Student: The target is the bacterial tRNA threonylcarbamoyladenosine biosynthesis protein TsaE.

Its sequence is: MEIISKSSEQTQKIAEILGRTILESEILGSSPRMPKASCVAKKNSALVLALEGDLGGGKTTFIQGLAKGLGVRETLTSPTFVIMKSYYIPHPSLPLLEKERGLVAFYHLDCYRLKDENDLEALGIKEILADSKNIVAIEWAERVRKILFEDAVKIKFEVIDENTRDVKICNYSNCSN

The starting minibinder is: GAFEFLMSFVAIYEQAKSLEEAERRLERLKKRPAKSDEEKEGKREGIELLEMVVKFKRYLKENQ

Predicted starting complex, target first:
């Protein structure tokens, strides 16, 4: 899937629509009356969005839109120095105030300063990736490719001109160069 | 899961070459009979997915 974006506002809106799509898929997979049993199956992993490509290509702008579409209320900034920030996503099928916890977490990683995957170990990345309730957006994902398995979504950003970006979305294992 | 749903969105977006084709696919799916609970659930998921593809293509067409 290839999209040409003509502004940062368009990049953010594209990502917002995708975030809403992801959120609605969680509604279809959830029962509001039954808590999920976390001990039963570890076959499903977190949804990983691996953002790769040019500096100034719109990766952070995309993640801001994505978080808005997921219902994250906080303003996102790149976690460049702290590597990772986490956000709570309210339960989508229960808009009641009392049902906000423990359904989906959104993690924003910025791997720009990292040498490799070993720098993520202290952050508990294995446990985060093993939880199917988590959504993980990784800026500069090419720095940490060894944690990216067949279930990752690749989003590649290329600068075309001052206002224009190319955004390509595919399965990480099946993406052509 | 959310991965498979997102990859289905990507695939349908590519298969539907235009906004008008995506809209025609949505109309056909809405008219399709569903008998079992599994068929009804799959139809509902397919409608939601196609509605999001239509919204996406409409946004791009109107903002170009």
């Amino acid at each position: 899937m290839e999209i040409i974006s003509k502004s940062s506002e368009q990049t953010q809106k594209i990502a917002e629509i995708l975030g809403r799509t992801i959120l609605e898929s969680e509604i279809l997979g959830s029962s509001p009356r039954m808590p999920k049993a976390s001990c039963v199956a570890k076959k499903n992993s977190a949804l990983v969005l691996a953002l790769e490509g040019d500096l100034g290509g719109g990766k952070t702008t995309f993640i801001q839109g994505l978080a808005k579409g997921l219902g994250v209320r906080e303003t996102l900034t790149s976690p460049t120095f702290v590597i990772m920030k986490s956000y709570y996503i309210p339960h989508p099928s229960l808009p009641l105030l009392e049902k906000e916890r423990g359904l989906v977490a959104f993690y924003h990683l910025d791997c720009y300063r990292l040498k490799d995957e070993n720098d993520l170990e202290a952050l508990g990345i294995k446990e985060i990736l093993a939880d199917s309730k988590n959504i993980v957006a990784i800026e500069w994902a090419e720095r940490v490719r060894k944690i990216l398995f067949e279930d990752a979504v690749k989003i590649k950003f290329e600068v075309i001109d001052e206002n224009t970006r190319d955004v390509k979305i595919c399965n990480y294992s099946n993406c052509s160069n | 899961g959310a991965f498979e749903f997102l990859m289905s969105f990507v695939a349908i977006y590519e298969q539907a070459k235009s906004l008008e084709e995506a809209e025609r696919r949505l109309e056909r799916l809405k008219k399709r009979p569903a008998k079992s609970d599994e068929e009804k659930e799959g139809k509902r998921e397919g409608i939601e997915l196609l509605e999001m593809v239509v919204k996406f293509k409409r946004y791009l067409k109107e903002n170009q």

Tutor: Every structure and binding outcome here comes from prediction, not measurement.

Student: What happens with arginine in place of the binder's Met52 and glutamate in place of Lys55?

Tutor: The pair outperforms the start in silico and becomes the incumbent, the design that the next step builds on. Both sit in helix 3. Arg52 keeps methionine's contacts with target Thr21 and Glu24 and adds a salt bridge to Glu24, though it lies near the target's positive Arg20. Lys55 has no steady partner, whereas Glu55 touches target Ile17 and pairs with Arg20. Better charge matching probably helps.

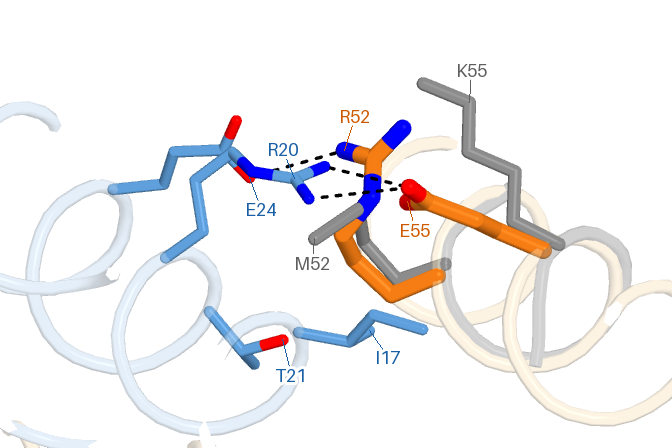
Arginine in place of Met52 and glutamate in place of Lys55, with old side chains gray, new ones orange, and target Ile17, Arg20, Thr21 and Glu24 blue. Here and below, any dashes link polar atoms that lie close in one sampled model; only those that persist from model to model count as bonds in the text.

Student: And methionine in place of Ala2, with phenylalanine in place of Glu41?

Tutor: This step is favored by the calculation, and both substitutions carry forward. In helix 1, Ala2 only grazes the target, while Met2 reaches its Ile22, Glu26, Leu47 and Ile135. In helix 3, Phe41 keeps glutamate's contact with target Met34 and adds Leu28 and Pro35. Both plausibly bury more hydrophobic surface, although binder Arg52 loses its salt bridge.

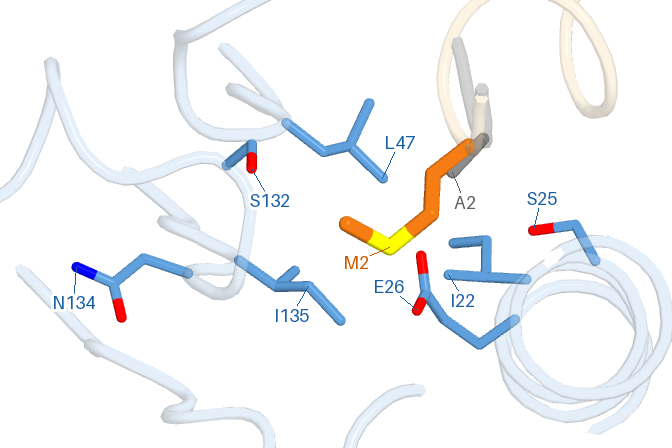
Methionine in place of Ala2, near target Ile22, Glu26, Leu47 and Ile135.

Student: What about valine in place of Leu6 and alanine in place of Glu55?

Tutor: That variant underperforms the incumbent in silico. Val6 retains leucine's contacts with target Ile22 and Val153 and adds Leu18, but neighboring binder residues Phe3 and Phe9 lose some packing. Ala55 gives up target Ile17 and the Arg20 salt bridge. Either substitution could be responsible.

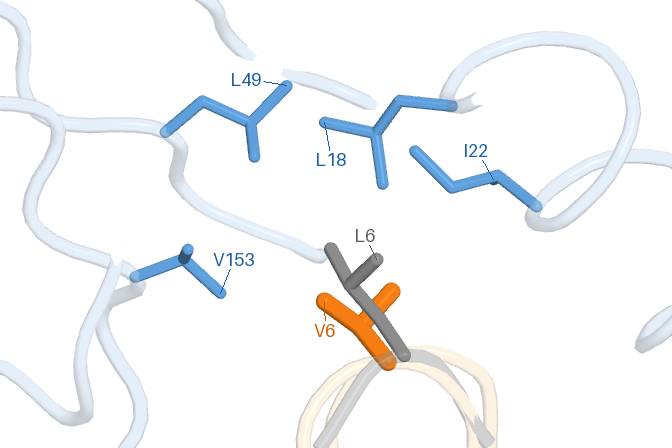
Valine in place of Leu6, with target Leu18, Ile22, Leu49 and Val153.

Student: How does tyrosine in place of Phe3 fare?

Tutor: Predicted affinity is about the same, so Phe3 stays. Either ring on helix 1 lies against target Leu47, Asp151 and Val153. Tyrosine trades target Ala152 for Lys43 and hydrogen bonds to Asn171, while binder Met7 loses target Cys170. The gains and losses may simply cancel.

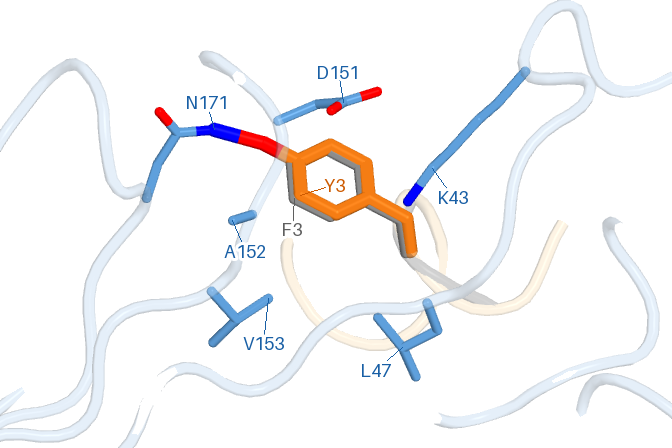
Tyrosine in place of Phe3, among target Lys43, Leu47, Asp151, Val153 and Asn171.

Student: And leucine in place of Glu38, with glutamine in place of Arg52?

Tutor: This is expected to be a much weaker binder. Position 38 in helix 3 touches target Pro35 either way. Arg52 rests against target Thr21, which the shorter glutamine only brushes, and the binder's terminal Gln64 loses its contacts with target Lys6 and Gln10. Looser packing may explain it, but neither substitution is tested alone.

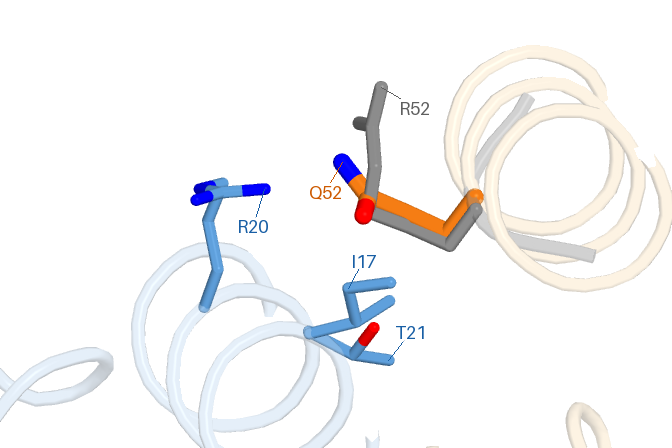
Glutamine in place of Arg52, beside target Ile17, Arg20 and Thr21.

Student: What does glycine in place of Met2 do?

Tutor: It is computed to be unfavorable. With no side chain, glycine cannot fill the space methionine occupies among target Ile22, Leu47 and Ile135, and it also tends to destabilize helices. Since this substitution comes alone, it supports a contribution from Met2 itself.

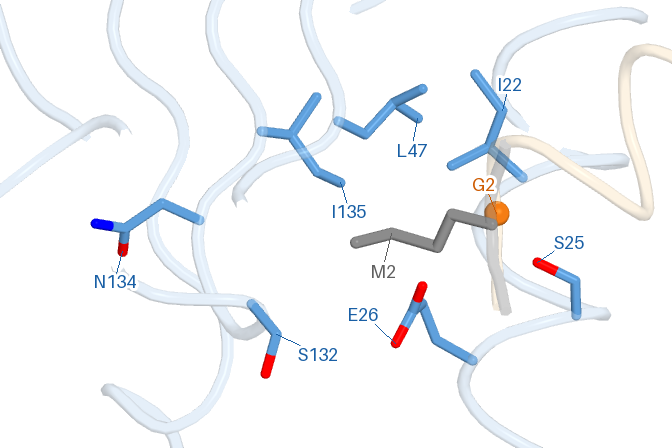
Glycine in place of Met2, near target Ile22, Glu26, Leu47 and Ile135.

Student: Suppose we put lysine in place of Glu55, as in the start?

Tutor: That is expected to reduce affinity. Contact with target Ile17 and the salt bridge to Arg20 both disappear, and lysine finds no lasting partner. Binder Arg52 regains its bridge to target Glu24, apparently without making up the loss. This suggests that a negative charge facing Arg20 is useful.

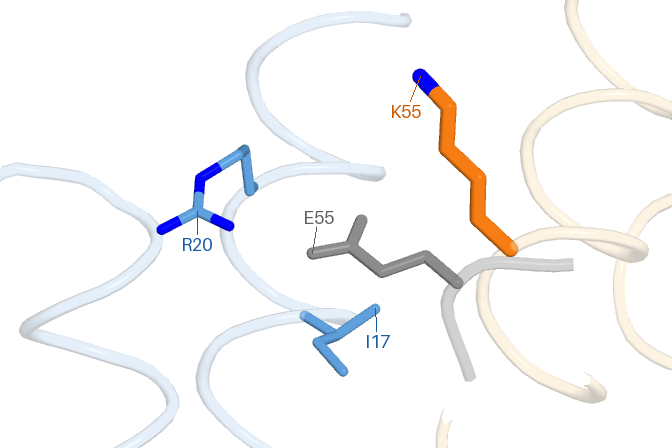
Lysine in place of Glu55, with target Ile17 and Arg20.

Student: What of lysine in place of Phe56 and tryptophan in place of Tyr59?

Tutor: The calculation strongly disfavors them. In the incumbent's helix 3, Phe56 covers target Met1, Ile3, Ile14, Ile17 and Leu18, and Tyr59 lies against Gln10 and Lys13. The variant cannot be placed reliably, so its contacts are unknown. Burying a charge in that hydrophobic patch is a likely cost, though tryptophan's bulk could also matter.

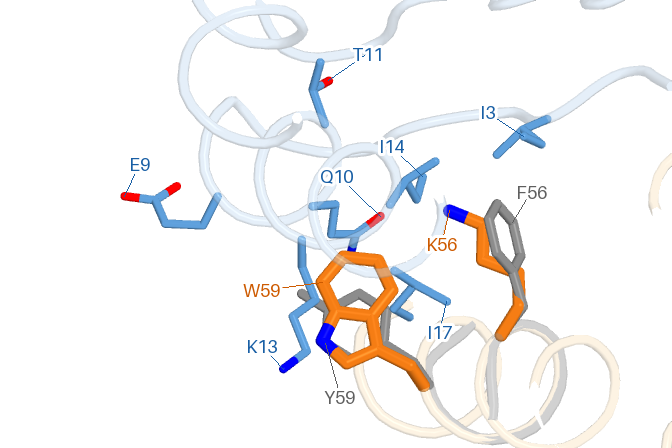
Lysine in place of Phe56 and tryptophan in place of Tyr59, overlaid on the incumbent's pose near target Ile3, Gln10, Lys13, Ile14 and Ile17.

Student: And alanine in place of Leu6, with lysine in place of Glu48?

Tutor: Together they underperform by a wide margin in silico. Ala6 loses target Ile22 and scarcely reaches Val153, and binder Phe3 and Met7 also shed contacts. In helix 3, Lys48 gives up target Leu28 but removes a like-charge pairing with Glu24 and forms a salt bridge with Glu26. That looks helpful, so I suspect the gap at position 6, though the pair cannot establish it.

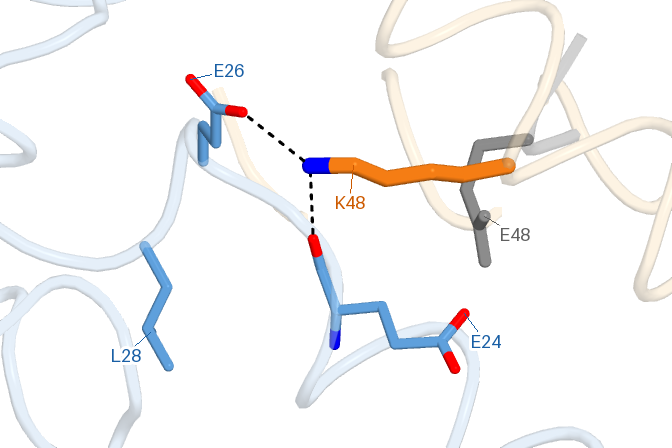
Lysine in place of Glu48, beside target Glu24, Glu26 and Leu28.

Student: How about leucine in place of Met2 and lysine in place of Phe3?

Tutor: A weaker binder is expected. Leu2 keeps all of methionine's partners. Lys3 hydrogen bonds to target Asn171 and the Glu150 backbone, but lacks the ring's contacts with Leu47 and Ala152. Those polar bonds may be poor compensation for lost packing, although leucine could share the blame.

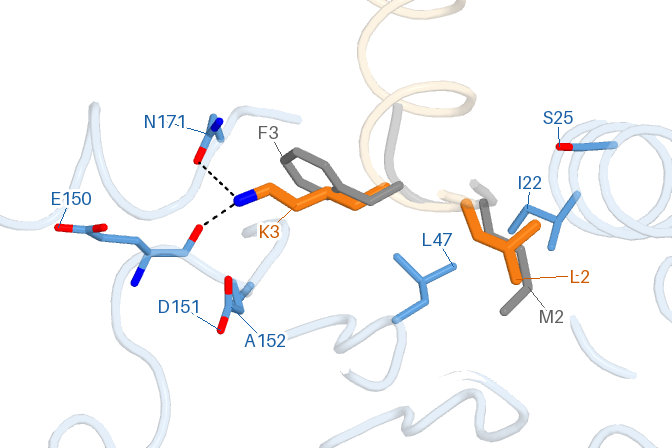
Leucine in place of Met2 and lysine in place of Phe3, with target Ile22, Leu47, Glu150, Asp151 and Asn171.

Student: What follows from tyrosine in place of Val10 and lysine in place of Phe41?

Tutor: This step is computed to be highly unfavorable. In the incumbent, Val10 on helix 1 touches target Met1, and Phe41 spans target Leu28, Met34 and Pro35. No trustworthy arrangement emerges for the variant, so I can only suggest that tyrosine crowds its site or that lysine suits the nonpolar patch poorly.

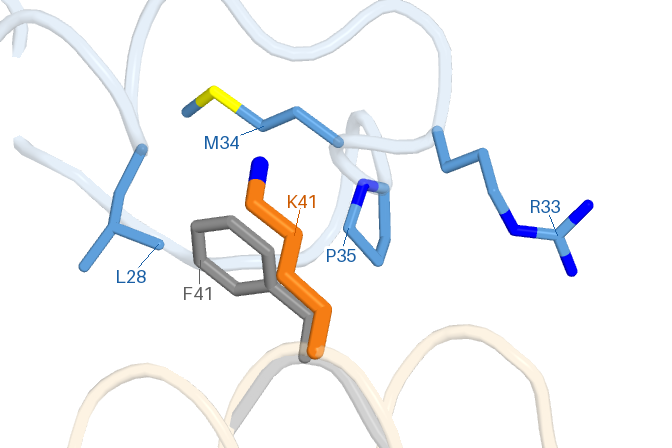
Lysine in place of Phe41, overlaid on the incumbent's pose near target Leu28, Arg33, Met34 and Pro35.

Student: And leucine in place of Phe56?

Tutor: It is expected to enhance affinity greatly, and this variant becomes the incumbent. Leu56 keeps target Ile3, Ile14 and Ile17 but no longer reaches Met1 or Leu18, while binder Arg52 now leans on target Arg20. The contacts alone don't explain so large a gain. Perhaps a smaller hydrophobic side chain lets helix 3 settle more comfortably.

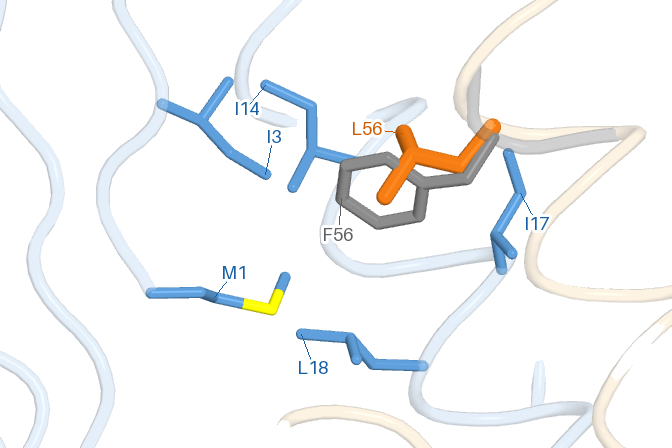
Leucine in place of Phe56, among target Met1, Ile3, Ile14, Ile17 and Leu18.

Student: What about lysine in place of Glu48, with phenylalanine in place of Leu56?

Tutor: The combination is disfavored by the calculation. Lys48 again exchanges target Leu28 for a salt bridge with Glu26, and Phe56 regains target Met1, while binder Phe5 and Phe41 also lose Leu28. Given the previous step, phenylalanine is the likely cost, and lysine's own effect remains unresolved.

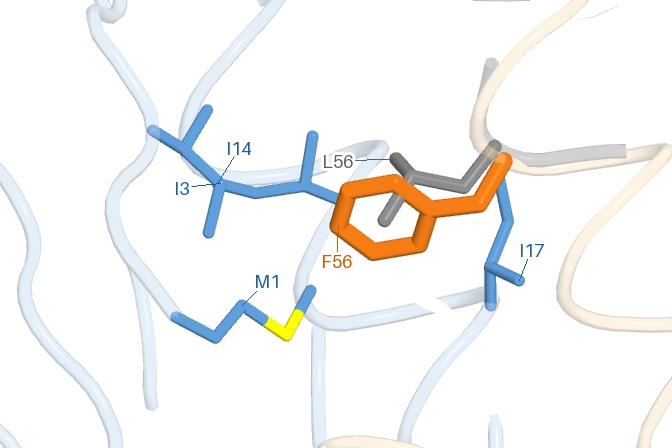
Phenylalanine in place of Leu56, with target Met1, Ile3, Ile14 and Ile17.

Student: How do tyrosine in place of Phe9 and leucine in place of Glu55 fare?

Tutor: They underperform the incumbent in silico. Tyr9 in helix 1 meets target Met1, Leu18 and Thr21, just as phenylalanine does. Leu55 preserves contact with target Ile17 but cannot form the Arg20 salt bridge. That loss fits the alanine and lysine results at position 55, though tyrosine's hydroxyl may carry its own cost.

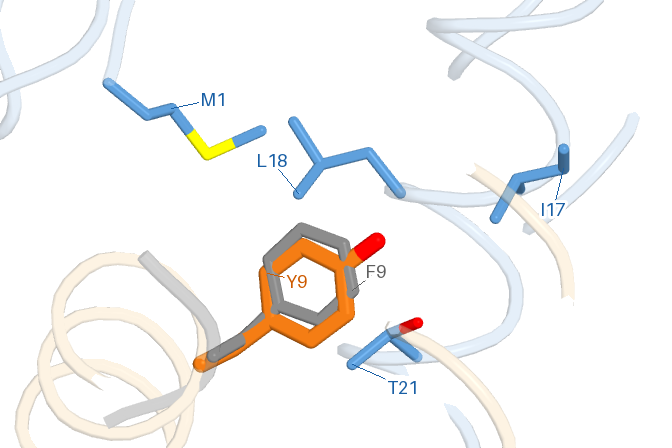
Tyrosine in place of Phe9, near target Met1, Ile17, Leu18 and Thr21.

Student: And asparagine in place of Phe5, with glutamine in place of Tyr59?

Tutor: These are expected to reduce affinity sharply. Phe5 in helix 1 lies across target Thr21, Ser25 and Leu28, whereas Asn5 offers only a hydrogen bond to the Ile22 backbone. Gln59 keeps target Lys13 but loses Gln10. Binder Phe41 also comes away from its whole patch, suggesting that the disturbance spreads beyond the two missing rings.

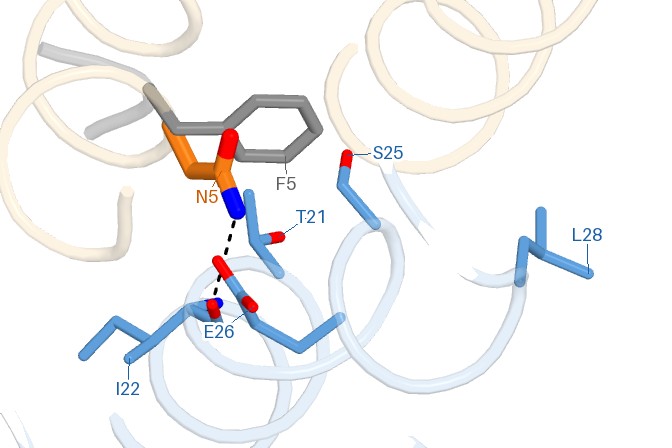
Asparagine in place of Phe5, beside target Thr21, Ile22, Ser25 and Leu28.

Student: What happens with valine in place of Met7 and arginine in place of Asn63?

Tutor: The calculation disfavors this pair heavily. Met7 in helix 1 reaches target Val153, Cys170 and Asn171, while the shorter valine just skims Asn171. At the end of helix 3, Arg63 loses the backbone hydrogen bond that Asn63 makes to target Gln10. Either loss could matter.

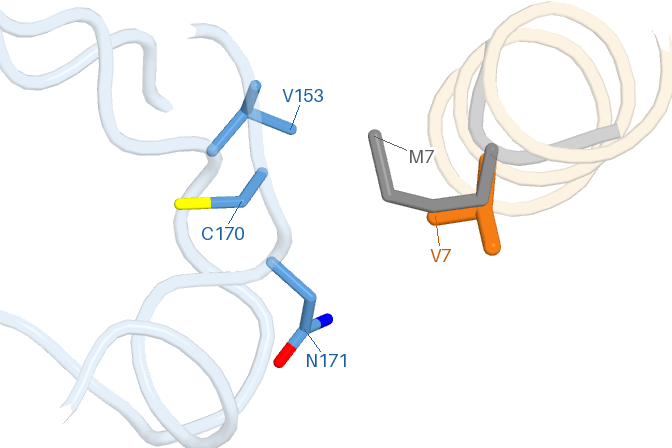
Valine in place of Met7, with target Val153, Cys170 and Asn171.

Student: Which design comes out best overall?

Tutor: The incumbent carrying Met2, Phe41, Arg52, Glu55 and Leu56. It is expected to be a much stronger binder than the start, and its interface is modelled with confidence.

Its sequence is: GMFEFLMSFVAIYEQAKSLEEAERRLERLKKRPAKSDEEKFGKREGIELLERVVELKRYLKENQ

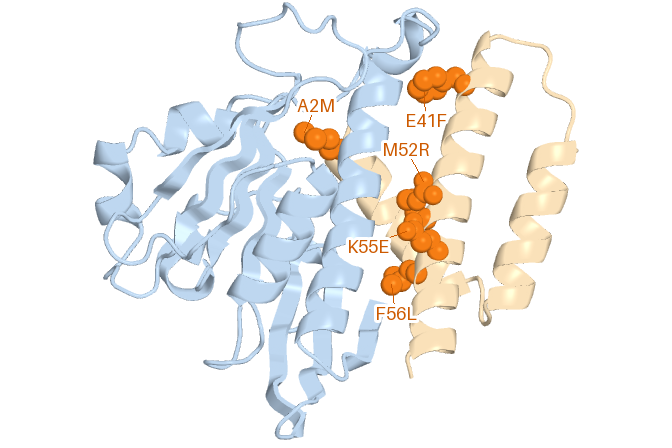
The whole final complex, with the target pale blue, the binder pale orange and side chains that differ from the start as orange spheres.

Student: So what does this target want from a binder?

Tutor: The predictions favor a broad hydrophobic face on helix 1. That means a long side chain at position 2 reaching target Ile22, Leu47 and Ile135, aromatic rings at 3, 5 and 9, and Leu6 and Met7 against target Val153. On helix 3, they favor Phe41 against target Leu28, Met34 and Pro35, Arg52 along target Thr21, glutamate at 55 facing target Arg20, and leucine rather than phenylalanine at 56, over target Ile3, Ile14 and Ile17.

They disfavor designs that shrink positions 2, 6 or 7, put charged or small polar residues at 3, 5, 41 or 56, or remove the negative charge at 55. The evidence is cleanest for 2, 55 and 56, where single substitutions change the outcome, while the rest leans mostly on pairs.